# Shaping a nanobody against a plant protein

The starting design was a 121-residue nanobody, modelled against the strands and loops of a beta-1,3-N-acetylglucosaminyltransferase family protein from Asteraceae. All structures and binding changes here were computed, and none was checked by experiment.

Target: METIMKHICLLIFICLVCRDVYSQDFNLSIRQEQTATPREWDVTLENTSPCVILNAYLDCKGFQSHREINPKVILKQGDVCIVNDGQRMNPSDSLHFIYAWETQFAFKLLNQSIACS

Starting design: QVQLQESGGGLVQAGGSLRLSCAASGRPLSDFNNGWYRQAPGKERELVATIFTNGFKYYADSVRGRFTIARDNAKNTVYLQMNSLNPEDTAVYYCNALGVDSESDKTLDYWGQGTQVTVSS

Predicted structure:
Amino acid sequence: METIMKHICLLIFICLVCRDVYSQDFNLSIRQEQTATPREWDVTLENTSPCVILNAYLDCKGFQSHREINPKVILKQGDVCIVNDGQRMNPSDSLHFIYAWETQFAFKLLNQSIACS
Amino acid sequence: QVQLQESGGGLVQAGGSLRLSCAASGRPLSDFNNGWYRQAPGKERELVATIFTNGFKYYADSVRGRFTIARDNAKNTVYLQMNSLNPEDTAVYYCNALGVDSESDKTLDYWGQGTQVTVSS
């Protein structure tokens, strides 16, 4: 059995697969849909990872809304929005908020802490 | 209730440094997201820097690399180290503590009275 190349390839494949799984994006999921009301957007923030997410912050430079938003869900400090008052989101947890503005805003994750156990 | 008091402002020549302090009483600053803002005459107040409850730090583009925010929980004080100052940094600097009341879900938003920073060319 002199298939050392096969064992090396299998080990490389296993490492590549493990690296892909290990590097899987555990970022907070951010999705938006326009509501039935024009210029109104329903944002879904969801932890789709197997880990706890906490202290999630979004880049919200330029974000504005004519509609009030529950500050427990989203609180804007300067150019940063704080998700869930920095509190934990367990796997499969989701939050919603609605904003109203002339144009859709592109939220992106700026920072988060992840706790996997 | 939270009371905030800024200090450390003054006159400095361009290229110089200053360290601002914001001492808090009433509640620990670590319960809040803490910010420094500034307002020059005739301009709107603008964000300078924020330190969040988890220690994450955010800086406005105009000060990134020159200013450093830090929090000392034992002294209940937030600092702004300002290096490489230029005349555009001239403003009144305000300390802020921002949070959410867990029972009412209402915003808690506290401000100091400000400290003047003047940078001469």

Residues were numbered sequentially along each chain, not by an antibody scheme. In CDR2, binder F52 lay against target Y57, V80 and I82, flanked by binder N54, F56 and Y58. CDR3 covered target L75 and Q77 and reached the target's loop residues P71, K72 and D85. The framework met target G78 and formed a salt bridge to target K61. Each round changed the parent, meaning the best design so far.

## The aromatic residues of CDR2

Round 1 changed N to D at position 33 and F to L at position 56. Binder N33 had rested on target I82, and F56 on target Y57 and N111. The takeaway was that predicted binding deteriorated sharply. No reliable pose emerged. A charge beside a hydrophobic residue or the loss of a ring could have been responsible.

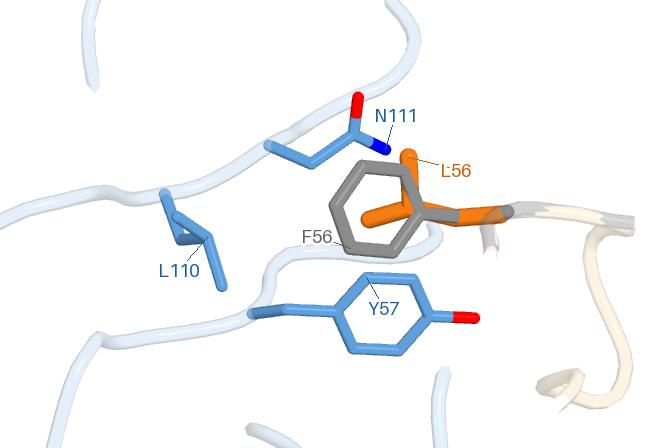
F to L at position 56, overlaid on the parent's pose near target Y57, L110 and N111, with the old side chain gray, the new one orange and target residues blue. These views use one predicted model apiece and draw its polar contacts as dashes; a bond that most other predictions lack is treated as absent in the text.

Round 2 changed Y to H at position 58, where the tyrosine had touched target D79, V80 and L110. With histidine introduced, the modelled complex was tighter, and this design became the parent. H58 touched only target V80, and binder Y37 lost its hydrogen bond to the backbone of target G78. These sparser contacts did not explain the gain.

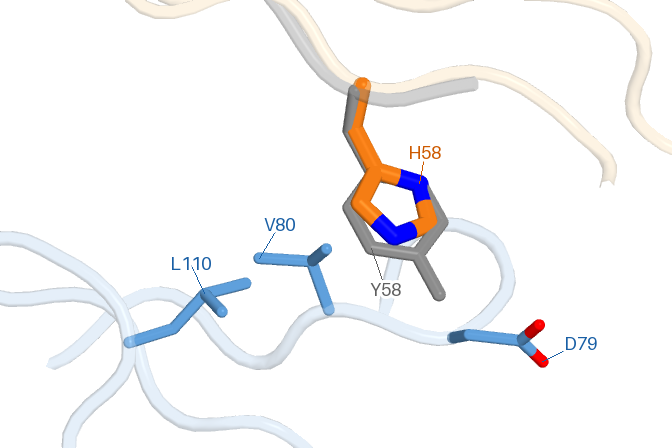
Y to H at position 58, with target D79, V80 and L110.

## Around target L75 and Q77

Round 3 changed L to W at position 98 and K to V at position 106. Binder L98 had packed against target L75 and Q77, while K106 had grazed target P71. Built into the parent, the pair greatly loosened predicted binding. The nanobody could not be placed with confidence. Tryptophan may have been too bulky, but it was not tested alone.

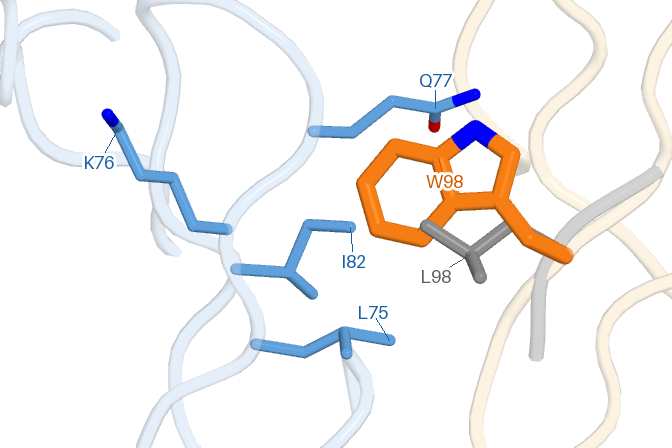
L to W at position 98, overlaid on the parent's pose near target L75, Q77 and I82.

Round 4 changed G to Y at position 35 and D to R at position 105. Binder G35 had scarcely reached target Q77, and D105 had lain against target K72. The computed call was worse. The nanobody adopted a different pose, with Y35 against target Q87 and hydrogen-bonded to the backbone of target D85. Binder R105 and target C116 shared a hydrogen bond between their backbones. Crowding at 35, or a positive charge near the target's lysine, may have disfavored the original placement.

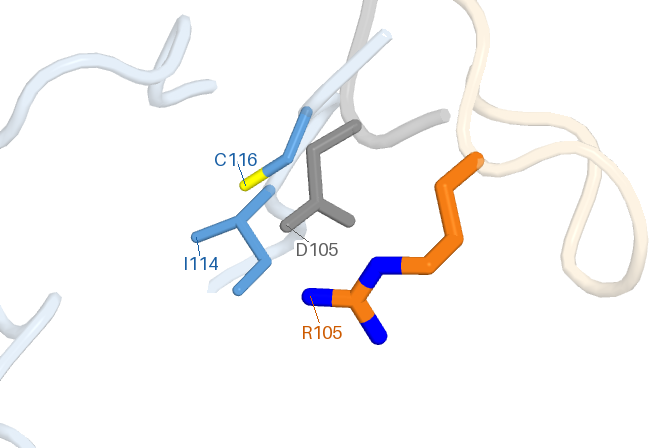
D to R at position 105, with the parent overlaid on the new pose near target I114 and C116.

Round 5 changed only L to Y at position 98, the residue resting on target L75 and Q77. On evaluation, this badly hurt predicted binding. Y98 touched the same partners, so the contacts left the loss unexplained.

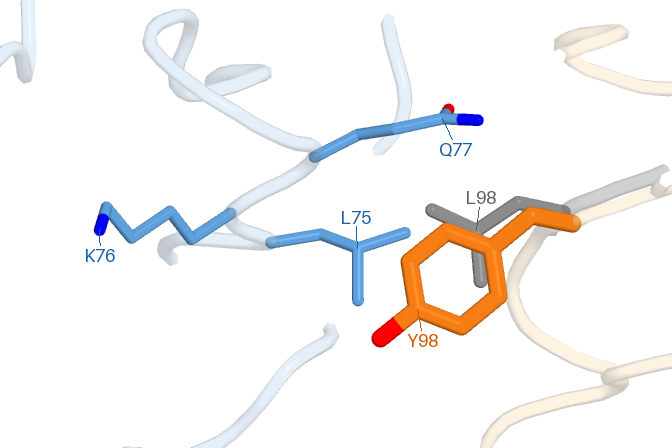
L to Y at position 98, with target L75, K76 and Q77.

Round 6 changed F to L at position 52 and G to E at position 99. Binder F52 had covered target Y57, V80 and I82, while G99 had brushed target L75. In this binder, the pair strongly reduced predicted binding. No dependable pose was found. Leucine may have covered the hydrophobic patch less fully, or glutamate may have sat poorly beside target L75.

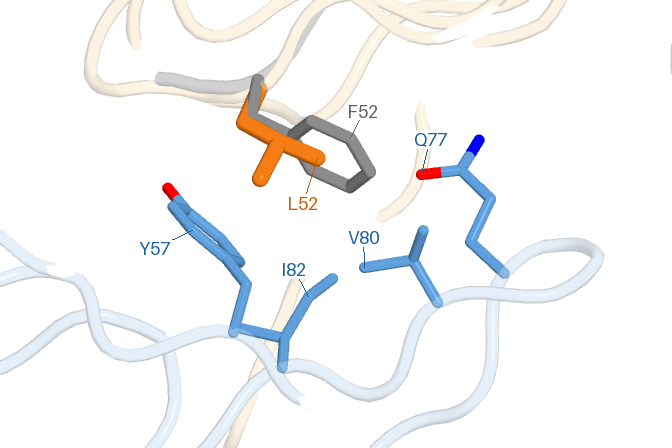
F to L at position 52, overlaid on the parent's pose near target Y57, V80 and I82.

Round 7 changed G to Q at position 35, which had been just within reach of target Q77. The takeaway here was a steep deterioration in expected binding. The pose became uncertain. Since glycine has no side chain, a plausible reading was that this spot had little room for one.

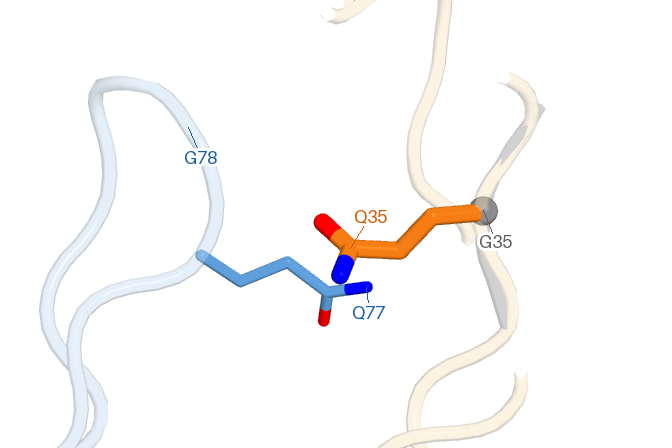
G to Q at position 35, overlaid on the parent's pose near target Q77 and G78.

## Across the binder's loops

Round 8 changed S to T at position 104, a CDR3 residue with no persistent target contact. With threonine in place, the modelled complex was about as tight as before, and the parent was kept. T104 made no lasting contact either, so its extra methyl group probably had little to act on.

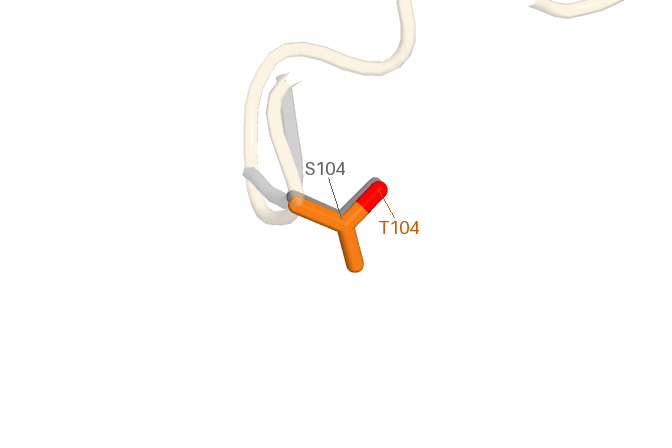
S to T at position 104, with no target residue near enough to draw.

Round 9 changed F to N at position 56, whose ring lay on target Y57, L110 and N111 in the parent. Engineered in alone, it greatly loosened predicted binding. No trustworthy pose remained. A small polar amide probably could not replace a broad ring against the target's tyrosine and leucine.

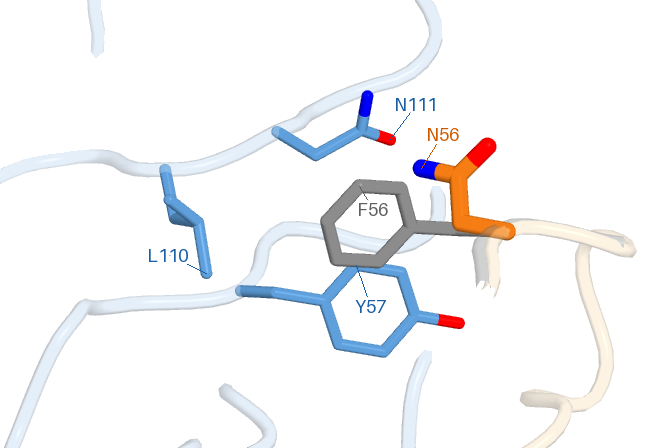
F to N at position 56, overlaid on the parent's pose near target Y57, L110 and N111.

Round 10 changed N to G at position 33 and G to K at position 35. Binder N33 had leaned on target I82, and G35 had skimmed target Q77. The predicted verdict was far worse. The nanobody had no settled placement. This fitted a shortage of space at 35, although removing the side chain at 33 could also have mattered.

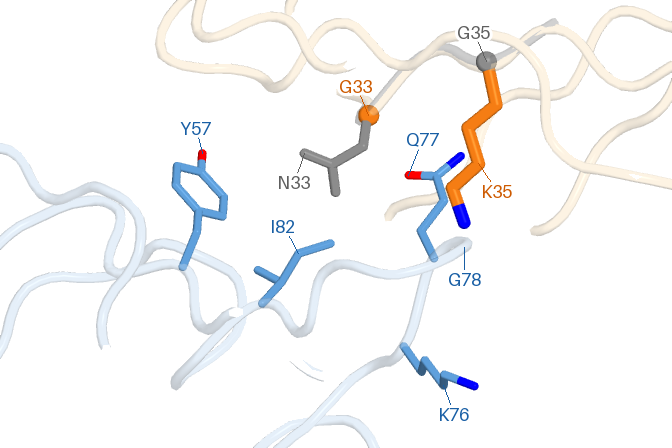
N to G at position 33 and G to K at position 35, overlaid on the parent's pose near target Q77, G78 and I82.

Round 11 changed F to R at position 56 and L to F at position 98. Binder F56 had touched target Y57, L110 and N111, and L98 had touched target L75 and Q77. Evaluated together, the changes severely hurt modelled binding. The pose was too uncertain to read. Given round 9, losing the ring at 56 may have been enough, leaving the effect of F98 unknown.

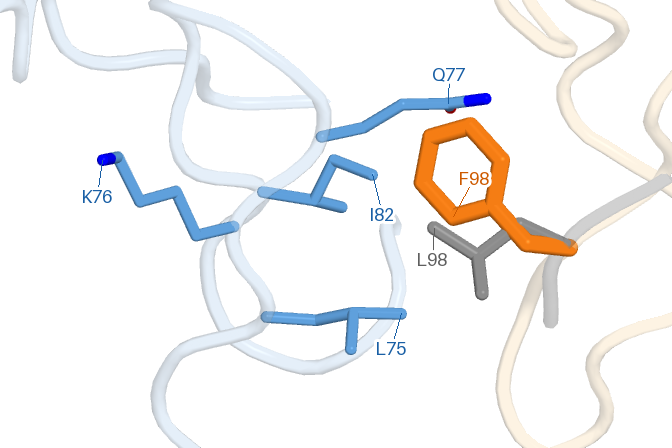
L to F at position 98, overlaid on the parent's pose near target L75, Q77 and I82.

## The target's P71 loop and Y57 patch

Round 12 changed D to T at position 105 and T to L at position 107. Binder D105 had met target K72, while T107 had lightly touched target P71 and L75. In this binder, the pair reduced expected binding. L107 settled against target L75, but T105 only grazed target N70, P71 and K72. Losing the negative charge beside the lysine may have outweighed the added packing.

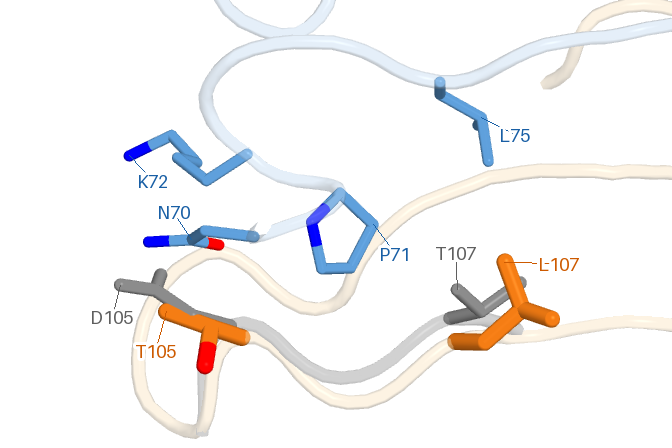
D to T at position 105 and T to L at position 107, with target N70, P71, K72 and L75.

Round 13 changed N to F at position 54 and V to E at position 100. Binder N54 had touched target N55 and Y57 and hydrogen-bonded to target N111 and S113. Binder V100 had sat against target P71, K72 and D85. The upshot was that computed binding deteriorated heavily. No convincing pose appeared. The ring may have crowded its neighbors, or glutamate may have been repelled by target D85.

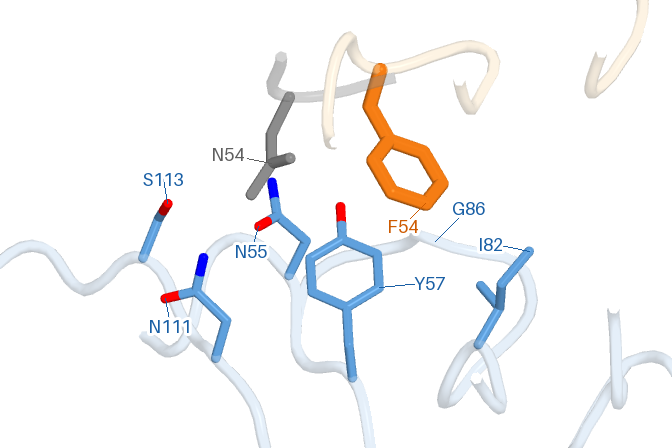
N to F at position 54, with target N55, Y57, N111 and S113.

Round 14 changed L to Y at position 98 and G to H at position 99. Binder L98 had covered target L75 and Q77, with G99 at the fringe of target L75. With both introduced, the predicted complex was weaker. Y98 touched only target L75, and H99 found no stable partner. Binder N33 left target I82, binder V100 left target P71, and binder N96 lost its hydrogen bond to target Q77. The added bulk seemed to disturb the surrounding fit.

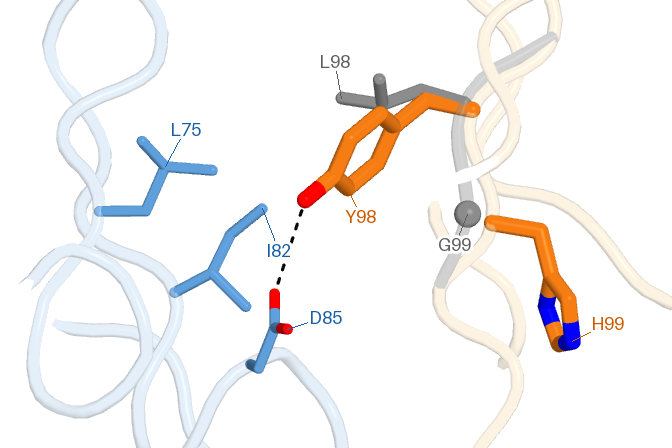
L to Y at position 98 and G to H at position 99, with the parent overlaid on the new pose near target L75, I82 and D85.

Round 15 changed N to G at position 54 and V to N at position 100. The parent, still from round 2, had N54 among target N55, Y57, N111 and S113, and V100 against target P71, K72 and D85. Built in together, the changes tightened predicted binding and were carried forward.

The backbone of G54 hydrogen-bonded to target Y57. N100 kept the valine's packing partners and added hydrogen bonds to target D85 and the backbone of target P71. Binder D101 and S104 gained backbone hydrogen bonds to target K72, and binder T107 now rested on target P71. A neutral amide plausibly suited this polar site, although neither change could be credited separately.

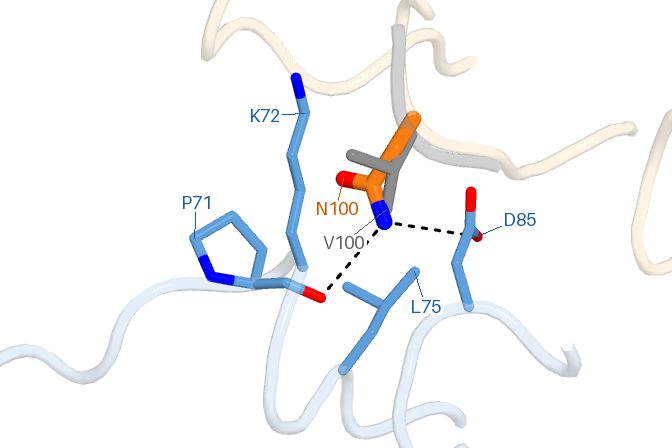
V to N at position 100, with target P71, K72, L75 and D85.

Round 16 changed T to Y at position 53 and F to D at position 56. Binder T53 had brushed target N55 and Y57, and F56 had lain across target Y57, L110 and N111. The computed call was much worse. The pose could not be trusted. Putting a carboxylate on a largely hydrophobic surface was a likely cause, though the bulk of Y53 may have contributed.

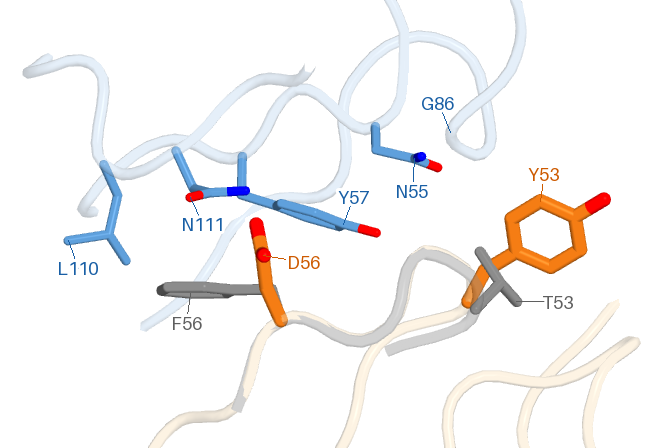
T to Y at position 53 and F to D at position 56, overlaid on the parent's pose near target N55, Y57, L110 and N111.

Round 17 changed L to Y at position 98 and T to V at position 107. Binder L98 had contacted target L75 and Q77, and T107 had contacted target P71. On evaluation, the pair helped predicted binding and gave a new parent.

Y98 kept the leucine's partners, while V107 spanned target P71 and L75. Binder N33 lost contact with target I82, and binder D101 lost its backbone hydrogen bond to target K72. Replacing threonine's hydroxyl with a methyl group plausibly suited the target's proline and leucine. Y98 had fared poorly in rounds 5 and 14, so its effect may have depended on V107 or on the round 15 changes, or V107 may simply have outweighed its cost.

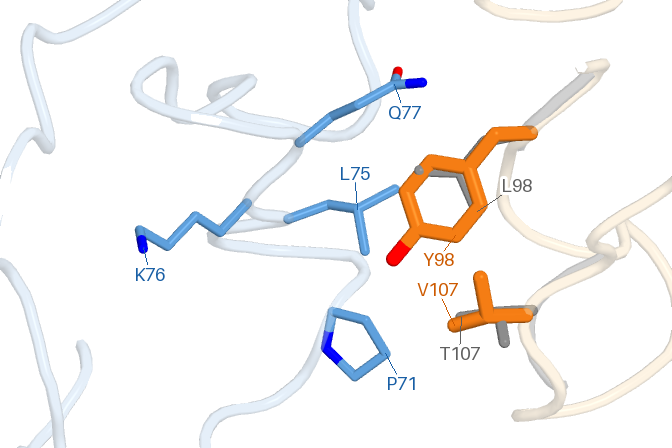
L to Y at position 98 and T to V at position 107, with target P71, L75, K76 and Q77.

## The interface as a whole

The round 17 design was the best overall and was predicted, with a confident interface, to bind far better than the start. It carried Y to H at position 58, N to G at 54, V to N at 100, L to Y at 98 and T to V at 107.

Final design: QVQLQESGGGLVQAGGSLRLSCAASGRPLSDFNNGWYRQAPGKERELVATIFTGGFKHYADSVRGRFTIARDNAKNTVYLQMNSLNPEDTAVYYCNAYGNDSESDKVLDYWGQGTQVTVSS

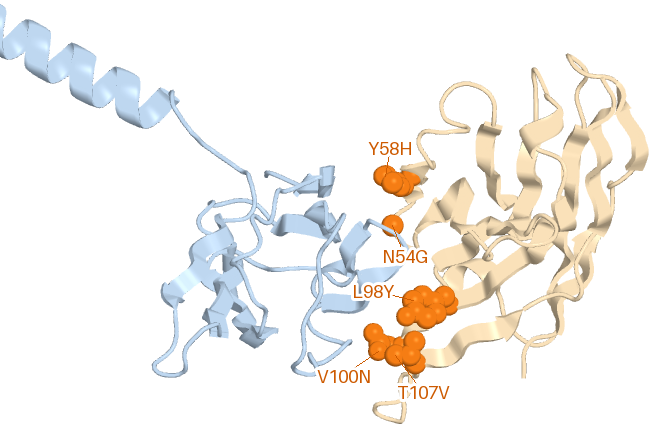
The whole final complex, with the target pale blue, the binder pale orange and side chains that differ from the start as orange spheres.

The predictions favored aromatic rings in CDR2, with F52 on target Y57, V80 and I82, and F56 on target Y57, L110 and N111. The evidence was firmer for position 56, which was changed alone. Beside them, histidine was preferred to tyrosine at 58, and glycine fitted at 54. Target Q77 took hydrogen bonds from binder Y37 and N96.

In CDR3, the favored combination placed a neutral amide at 100 against target P71 and D85, an acid at 105 in a salt bridge with target K72, and a small hydrophobic residue at 107 over target P71 and L75. Position 98 covered target L75 and Q77 with leucine, or with tyrosine only alongside the other retained changes.

The predictions argued against large side chains at binder position 35 and against removing the ring at 56. Less directly, paired changes cautioned against losing F52 or D105, adding bulk at 54 or 99, and placing an acid at 100.